# A minibinder against a fungal tautomerase domain

The surface covered by this binder was mostly helical: a stretch rich in alanine, threonine and leucine, flanked by patches bearing charged side chains. It belonged to the tautomerase cis-CaaD-like domain-containing protein from leotiomyceta. Every structure and outcome described here came from computer prediction, not from experiment.

Target sequence: MPLWQIYHQRGTFQTASEKSALAAAITTLYTTLGLPAFYVVVQFHQLDVEDLFIGGALATDQEPFVRIVITHIAIRLPDADEAYLRTTVGINEVLKTHVLDKGYGVEYHVDETERRLWRINGMVPPQWRSEEEKVWVRESRAVEYPGAFPEGEGGL

Starting binder sequence: SDDERRLEALKEAFREFGENHLGLPGSEEDLDEWAEGAAILLLYFSKLPLEEVAEKSRRWSKISRELYVADGVTFADRAAAKREFVAEFAAEQ

Computed backbone of the complex, before any changes:
């Protein structure tokens, strides 16, 4: 469901402890909202010194920079400025402590994706709060249920 | 205070997210209480020493998972669980 791809230059997030703390804070953002923890996927992508450019120049180690791509899979915000602003408040709370307070600059954006284009191990994920989803949460994995494989034709 | 502003901003964000993105049906009071519990819990985590964040998050994830799969859990129960979690860990300090 939430996917966080964290692109960071060498010299930032160099320890498992730092990564674990940020990944846990991100997971907590969504579990406070009632989403299952196993839905939250966090990836750290380290960039070598020659691989990050800002404004056409190599990023400096004087002001380290973190670039985050966040995907909220199967979520659509209403088209209203306040809805978008309110969504970023929780994200900003996490990033203040774990990125900005470390002296790192950060830029992120949030992508939203179509639910009908979401598959886990070839299955359609069950509806939010359904009995089938409770099984997935209890088992911490995708579990086959009636209707999980809607492709009845087309040669899969 | 700054904490009060952060709490209110988080509460408003979580009401919007819960209603419009998670499809949480309920009364205005239920949404409000749920959102306040979420905001209180997240603000608590934002103040934890970094070395404690992962351990506390794992404790909450277990409780949250149990609440997710249980029958008959109300929004008030979920909000109460968040407040109880914060109270217990504050007492451990």

The binder had 93 residues and four helices. Helix 1 lay against target L33, R86 and V89, helix 2 against T28, L29 and T32, and helix 3 ran from target A24 to V137. Helix 4 reached target T32. Each variant was made from the best design so far, called the parent, and compared with it.

## Helices 2 and 3 and the loop beyond

With V to F at position 53, in helix 3, computed binding went down sharply. The valine had rested on target A24 and A25. The phenylalanine kept both and reached target T28, while binder S57 lost its packing against target A24. The ring may have crowded a closely fitted patch.

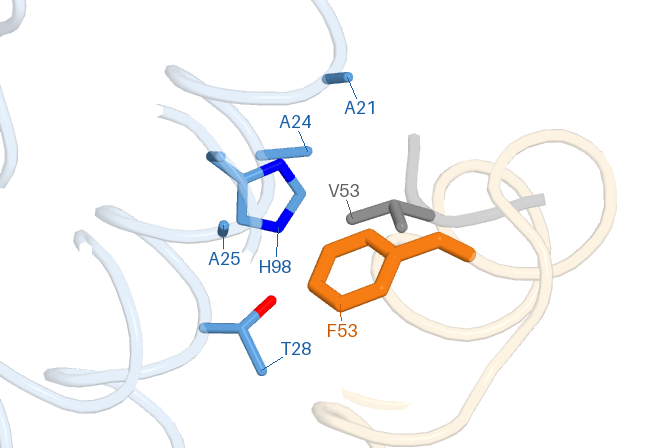
V to F at position 53 beside target A24, A25 and T28, with the old side chain gray, the new one orange and target residues blue. Dashes in these pictures mark polar contacts in a single prediction; a bond that most other predictions lack is treated as absent in the text.

L to P at position 42, in helix 2, was predicted to be severely damaging. The leucine had packed against target L29 and E93, and the variant could not be placed reliably on the target. Proline lacks the backbone NH needed for helical hydrogen bonding, so it probably disturbed the helix as well as removing that packing.

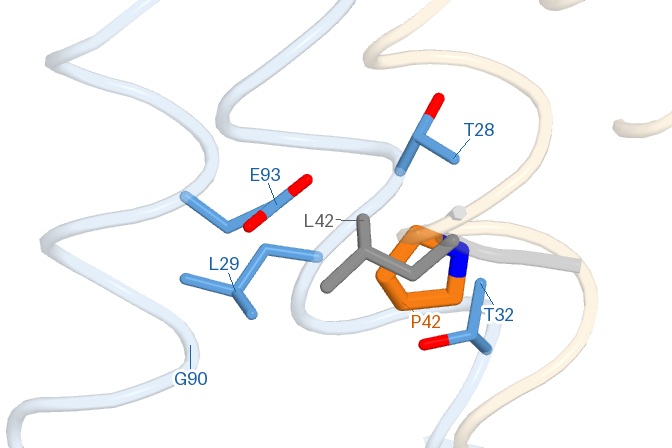
L to P at position 42, overlaid on the parent's pose near target L29 and E93.

A to Y at position 70, in the loop after helix 3, came out behind in the prediction. Neither residue had a consistent contact with the target, so the contacts did not explain the loss.

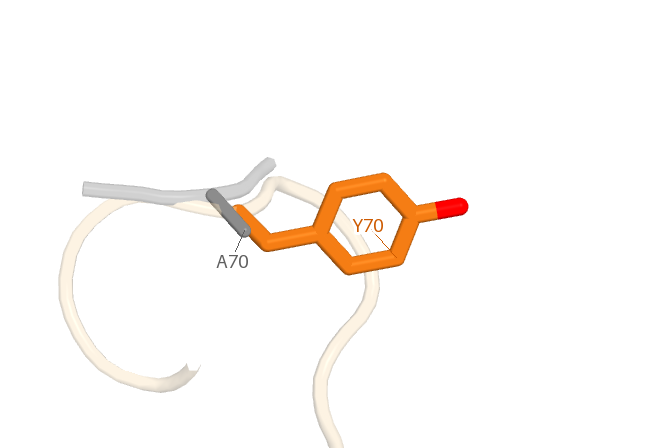
A to Y at position 70, with no target residue near enough to draw.

The variant with S to N at position 57, in helix 3, was expected to be a weaker binder. The serine had hydrogen-bonded to target T28 and the backbone of A24. Asparagine kept the T28 bond and packed against A24 and T27, but gave up the backbone bond, which may have contributed to the loss.

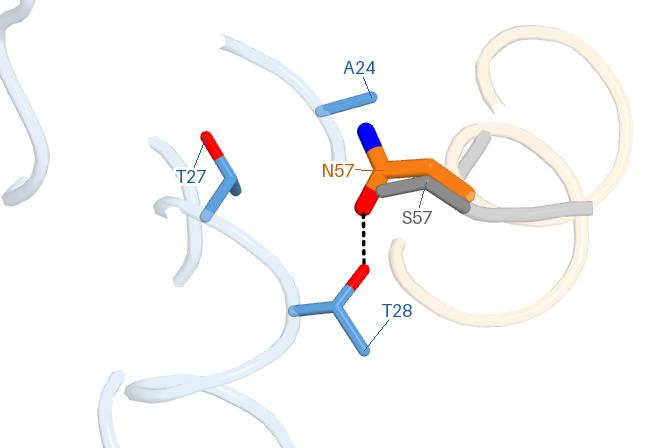
S to N at position 57 with target A24, T27 and T28.

Computed binding went up with V to K at position 53. The side chain left target A24 and A25 to lie against A21 and H98, hydrogen-bonding to the histidine. Lysine's flexible stem and polar tip apparently reached a partner that neither valine nor phenylalanine engaged. Although binder S46 lost a backbone hydrogen bond to target T97, this variant became the parent.

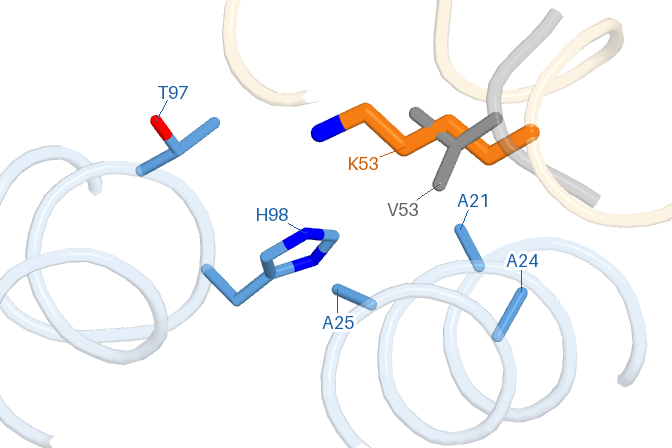
V to K at position 53 among target A21, A24, A25 and H98.

## Helix 1 and the central face

Together, E to V at position 16, F to D at position 45 and W to Y at position 60 came out far behind in the prediction. In the parent, binder E16 in helix 1 had touched target R86, F45 in helix 2 had covered target A24, A25 and T28, and W60 in helix 3 had hydrogen-bonded to target T31. No dependable complex emerged for the variant. Putting a charge on the alanine patch was a plausible cost, but no substitution was tested alone.

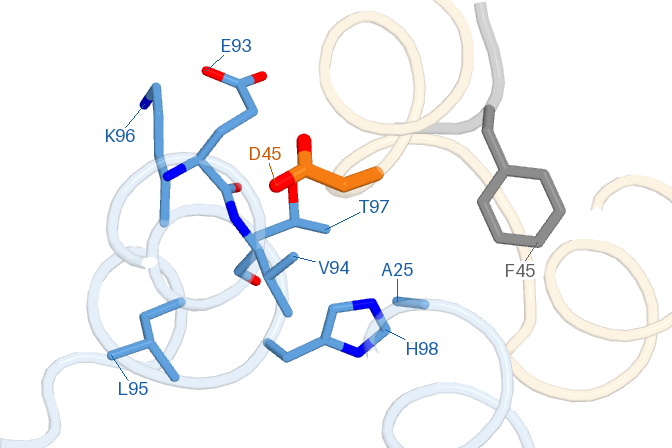
F to D at position 45, overlaid on the parent's pose near target A25, T97 and H98.

A to S at position 13, in helix 1, was predicted to be tolerated, with no clear gain. Serine preserved the packing against target R86 and V89 and added a hydrogen bond to the R86 backbone. That bond may only have repaid the cost of taking a hydroxyl out of water. The parent kept its alanine.

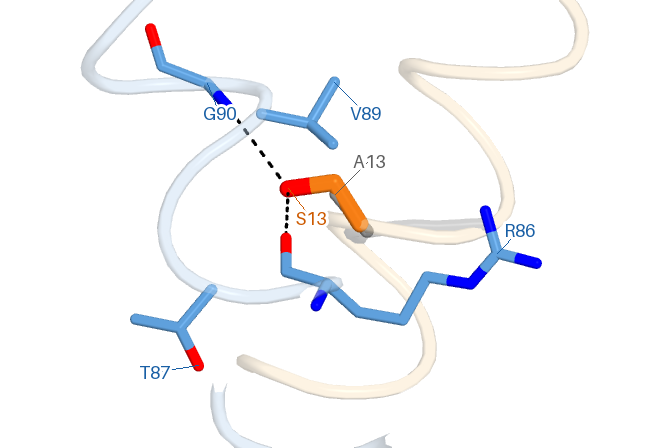
A to S at position 13 beside target R86 and V89.

A much weaker binder was expected from E to K at position 16, F to H at position 17 and L to K at position 50. The original residues had met target R86, L33 and A21, respectively, and the variant's placement was uncertain. Lysine near target R86 could have been repelled, and histidine offered L33 a more polar partner, though the effects could not be separated.

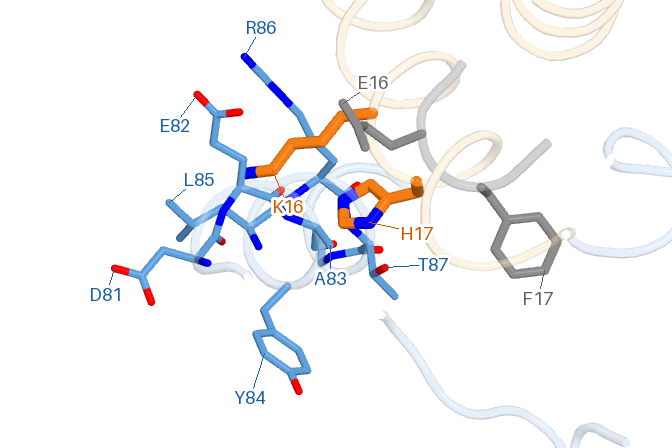
E to K at position 16 and F to H at position 17, overlaid on the parent's pose near target E82, A83 and R86.

## Along helix 3 and its neighbors

L to D at position 50, S to D at position 57 and R to N at position 65, all in helix 3, were predicted to be advantageous. Binder D50 stayed against target A21 and gained a salt bridge to K102. Binder N65 still touched target V137, exchanging a hydrogen bond with S140 for one with the backbone of A37. Binder D57 made the same contacts as the earlier, unfavorable asparagine, so its own contribution was unclear. Elsewhere, binder S46 met target T97 and binder K82 bonded to the backbone of target T32. The gain belonged to the set, and all three substitutions were carried forward.

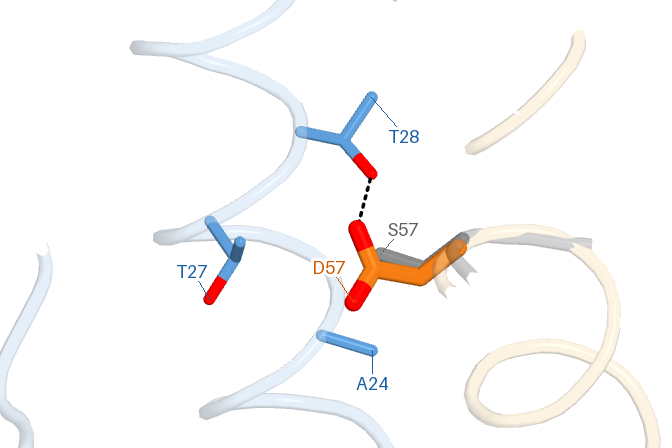
S to D at position 57 with target A24, T27 and T28.

Computed binding fell steeply with F to V at position 14, E to K at position 16 and N to W at position 65. Binder F14 had covered target L29 and L33, E16 had formed a salt bridge with target R86, and N65 had bonded to the backbone of target A37. The variant had no trustworthy bound arrangement. Lost hydrophobic cover, charge reversal and added bulk were all possible causes.

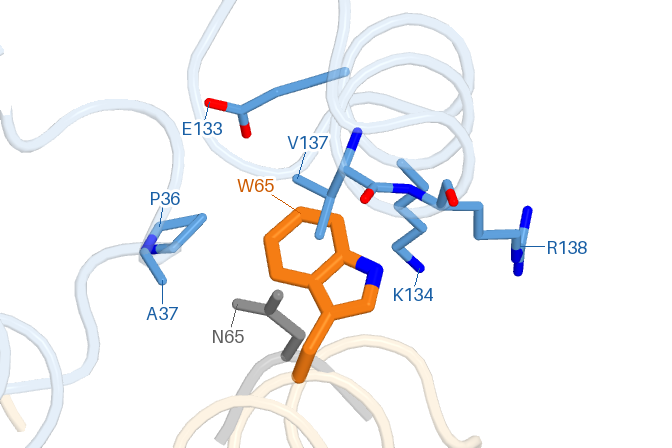
N to W at position 65, overlaid on the parent's pose near target A37 and V137.

The combination of A to T at position 38, L to N at position 43 and K to E at position 53 was predicted to be highly damaging. In helix 2, the threonine pressed more closely on target T32, while the asparagine lost leucine's faint contact with target E93. Binder E53 still hydrogen-bonded to target H98 but no longer packed against it or A21. Binder L42 and F45 also lost contact with target E93 and A24, respectively. The lost packing may have outweighed the contacts gained, though no single substitution could be blamed.

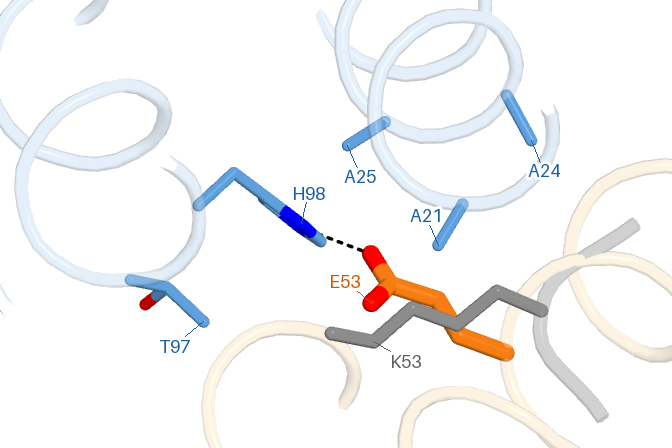
K to E at position 53 near target A21 and H98.

## The rim and the flanking helices

D to E at position 2, at the start of helix 1, left computed binding about level. Aspartate had no consistent target partner, and the longer glutamate only grazed target K96, probably too little to matter. It was not kept.

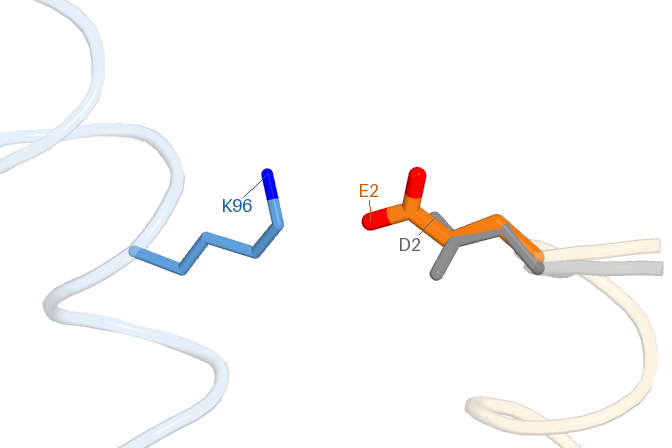
D to E at position 2 near target K96.

K to R at position 82, in helix 4, came out behind in the prediction. Both residues lay against target T32 and hydrogen-bonded to its backbone, so the local contacts offered no explanation. Binder S46 lost its contact with target T97, perhaps reflecting a small shift of the binder.

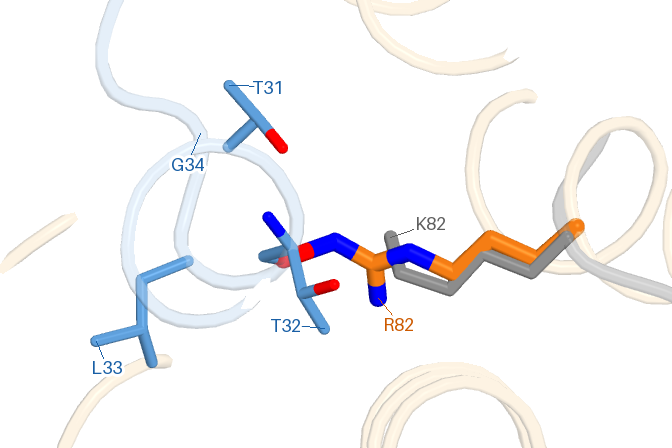
K to R at position 82 beside target T31, T32, L33 and G34.

With A to L at position 13, computed binding went down. Leucine touched target R86 but no longer V89. Binder F14, W34 and L42 lost their contacts with target L29, L33 and E93, respectively, although other contacts formed. Since serine had been tolerated here, the likely problem was size: leucine may have propped helix 1 away from its seat.

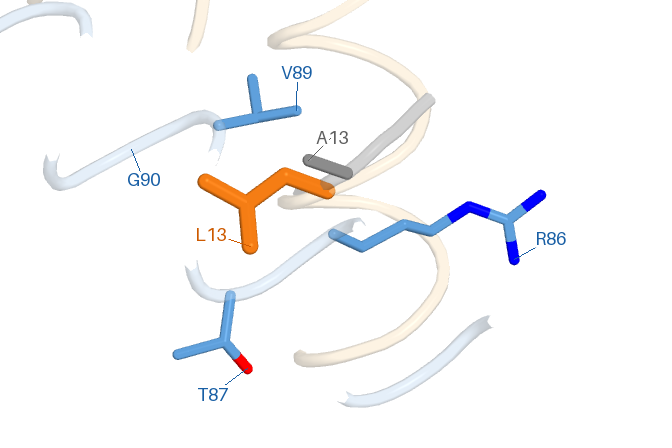
A to L at position 13 beside target R86, V89 and G90.

F to W at position 17 was predicted to be neutral. Tryptophan kept the contact with target L33, bonded to its backbone and extended to L35, while binder K82 lost its hydrogen bond to target T32. These changes may have offset each other, and the parent retained phenylalanine.

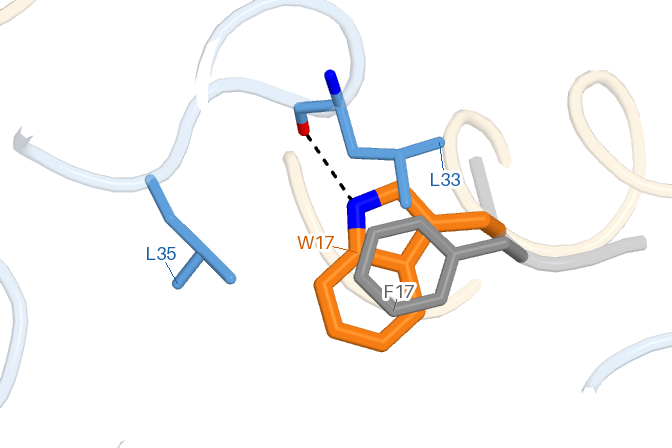
F to W at position 17 with target L33 and L35.

## From the threonine patch to the far end of helix 3

The variant with K to F at position 56, in helix 3, was expected to be a stronger binder. Lysine had made no lasting target contact, and phenylalanine only brushed target T28, but binder W60 now packed against target T32. The benefit may have been indirect, with the new ring supporting the tryptophan one helical turn away. This variant became the parent.

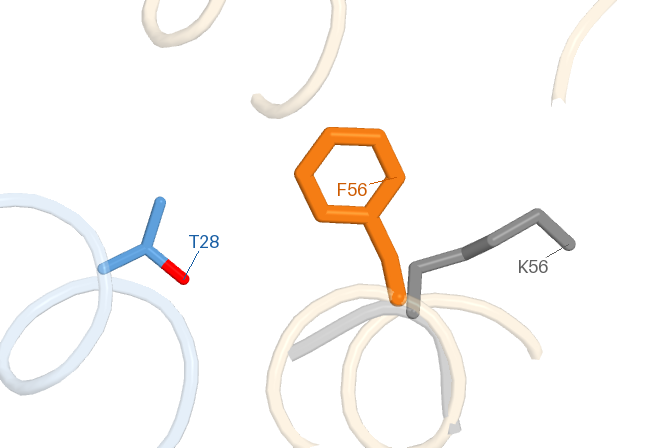
K to F at position 56 near target T28.

L to T at position 10, N to Y at position 65 and Y to R at position 68 sent computed binding far down. Binder L10 had rested on target V89 and E93, and N65 had met target A37 and V137. Binder Y68 had nestled among target P36, R129, E133 and V137, hydrogen-bonding to E133 and the R129 backbone. The variant could not be positioned with confidence, possibly because separate parts of the interface were disturbed at once.

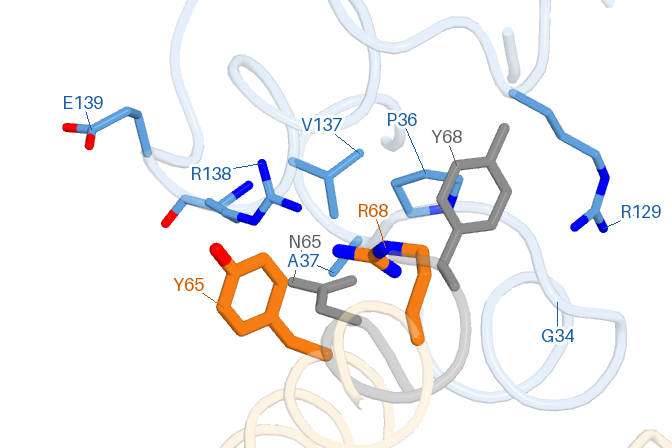
N to Y at position 65 and Y to R at position 68, overlaid on the parent's pose near target P36, A37, R129 and V137.

## The whole interface

The best design was the variant that introduced F56, which also carried D50, K53, D57 and N65. It came out far ahead of the starting binder in the prediction, with a confidently modelled interface.

Final binder sequence: SDDERRLEALKEAFREFGENHLGLPGSEEDLDEWAEGAAILLLYFSKLPDEEKAEFDRRWSKISNELYVADGVTFADRAAAKREFVAEFAAEQ

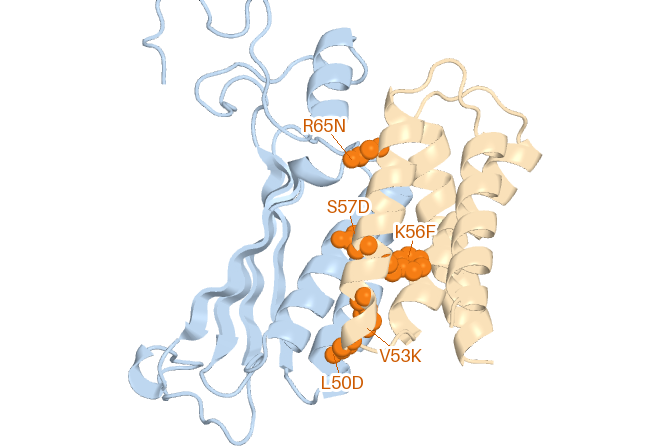
The final complex, with the target pale blue, the binder pale orange and side chains that differ from the start as orange spheres.

The predictions favored a hydrophobic center, with binder F14, F17, W34 and L42 over target L29 and L33, and binder F45 and W60 over the neighboring alanines and threonines. Binder L10 and Y68 held the flanks. Most of these roles were inferred from contacts and combined substitutions. Single substitutions gave firmer guidance: a small side chain at binder position 13, either phenylalanine or tryptophan at 17, a lysine at 53 reaching target H98, phenylalanine at 56, and lysine over arginine at 82. Aspartates at 50 and 57 and asparagine at 65 were favored as a group, pairing with target K102, T28 and the A37 backbone.

The predictions disfavored leucine at binder position 13, proline at 42, phenylalanine at 53, asparagine at 57 and tyrosine at 70. They also went strongly against every combination that replaced binder E16 beside target R86 together with an interface aromatic. Extra hydrogen bonds alone did not ensure a predicted gain, and the favored designs added polar partners while keeping the central packing intact.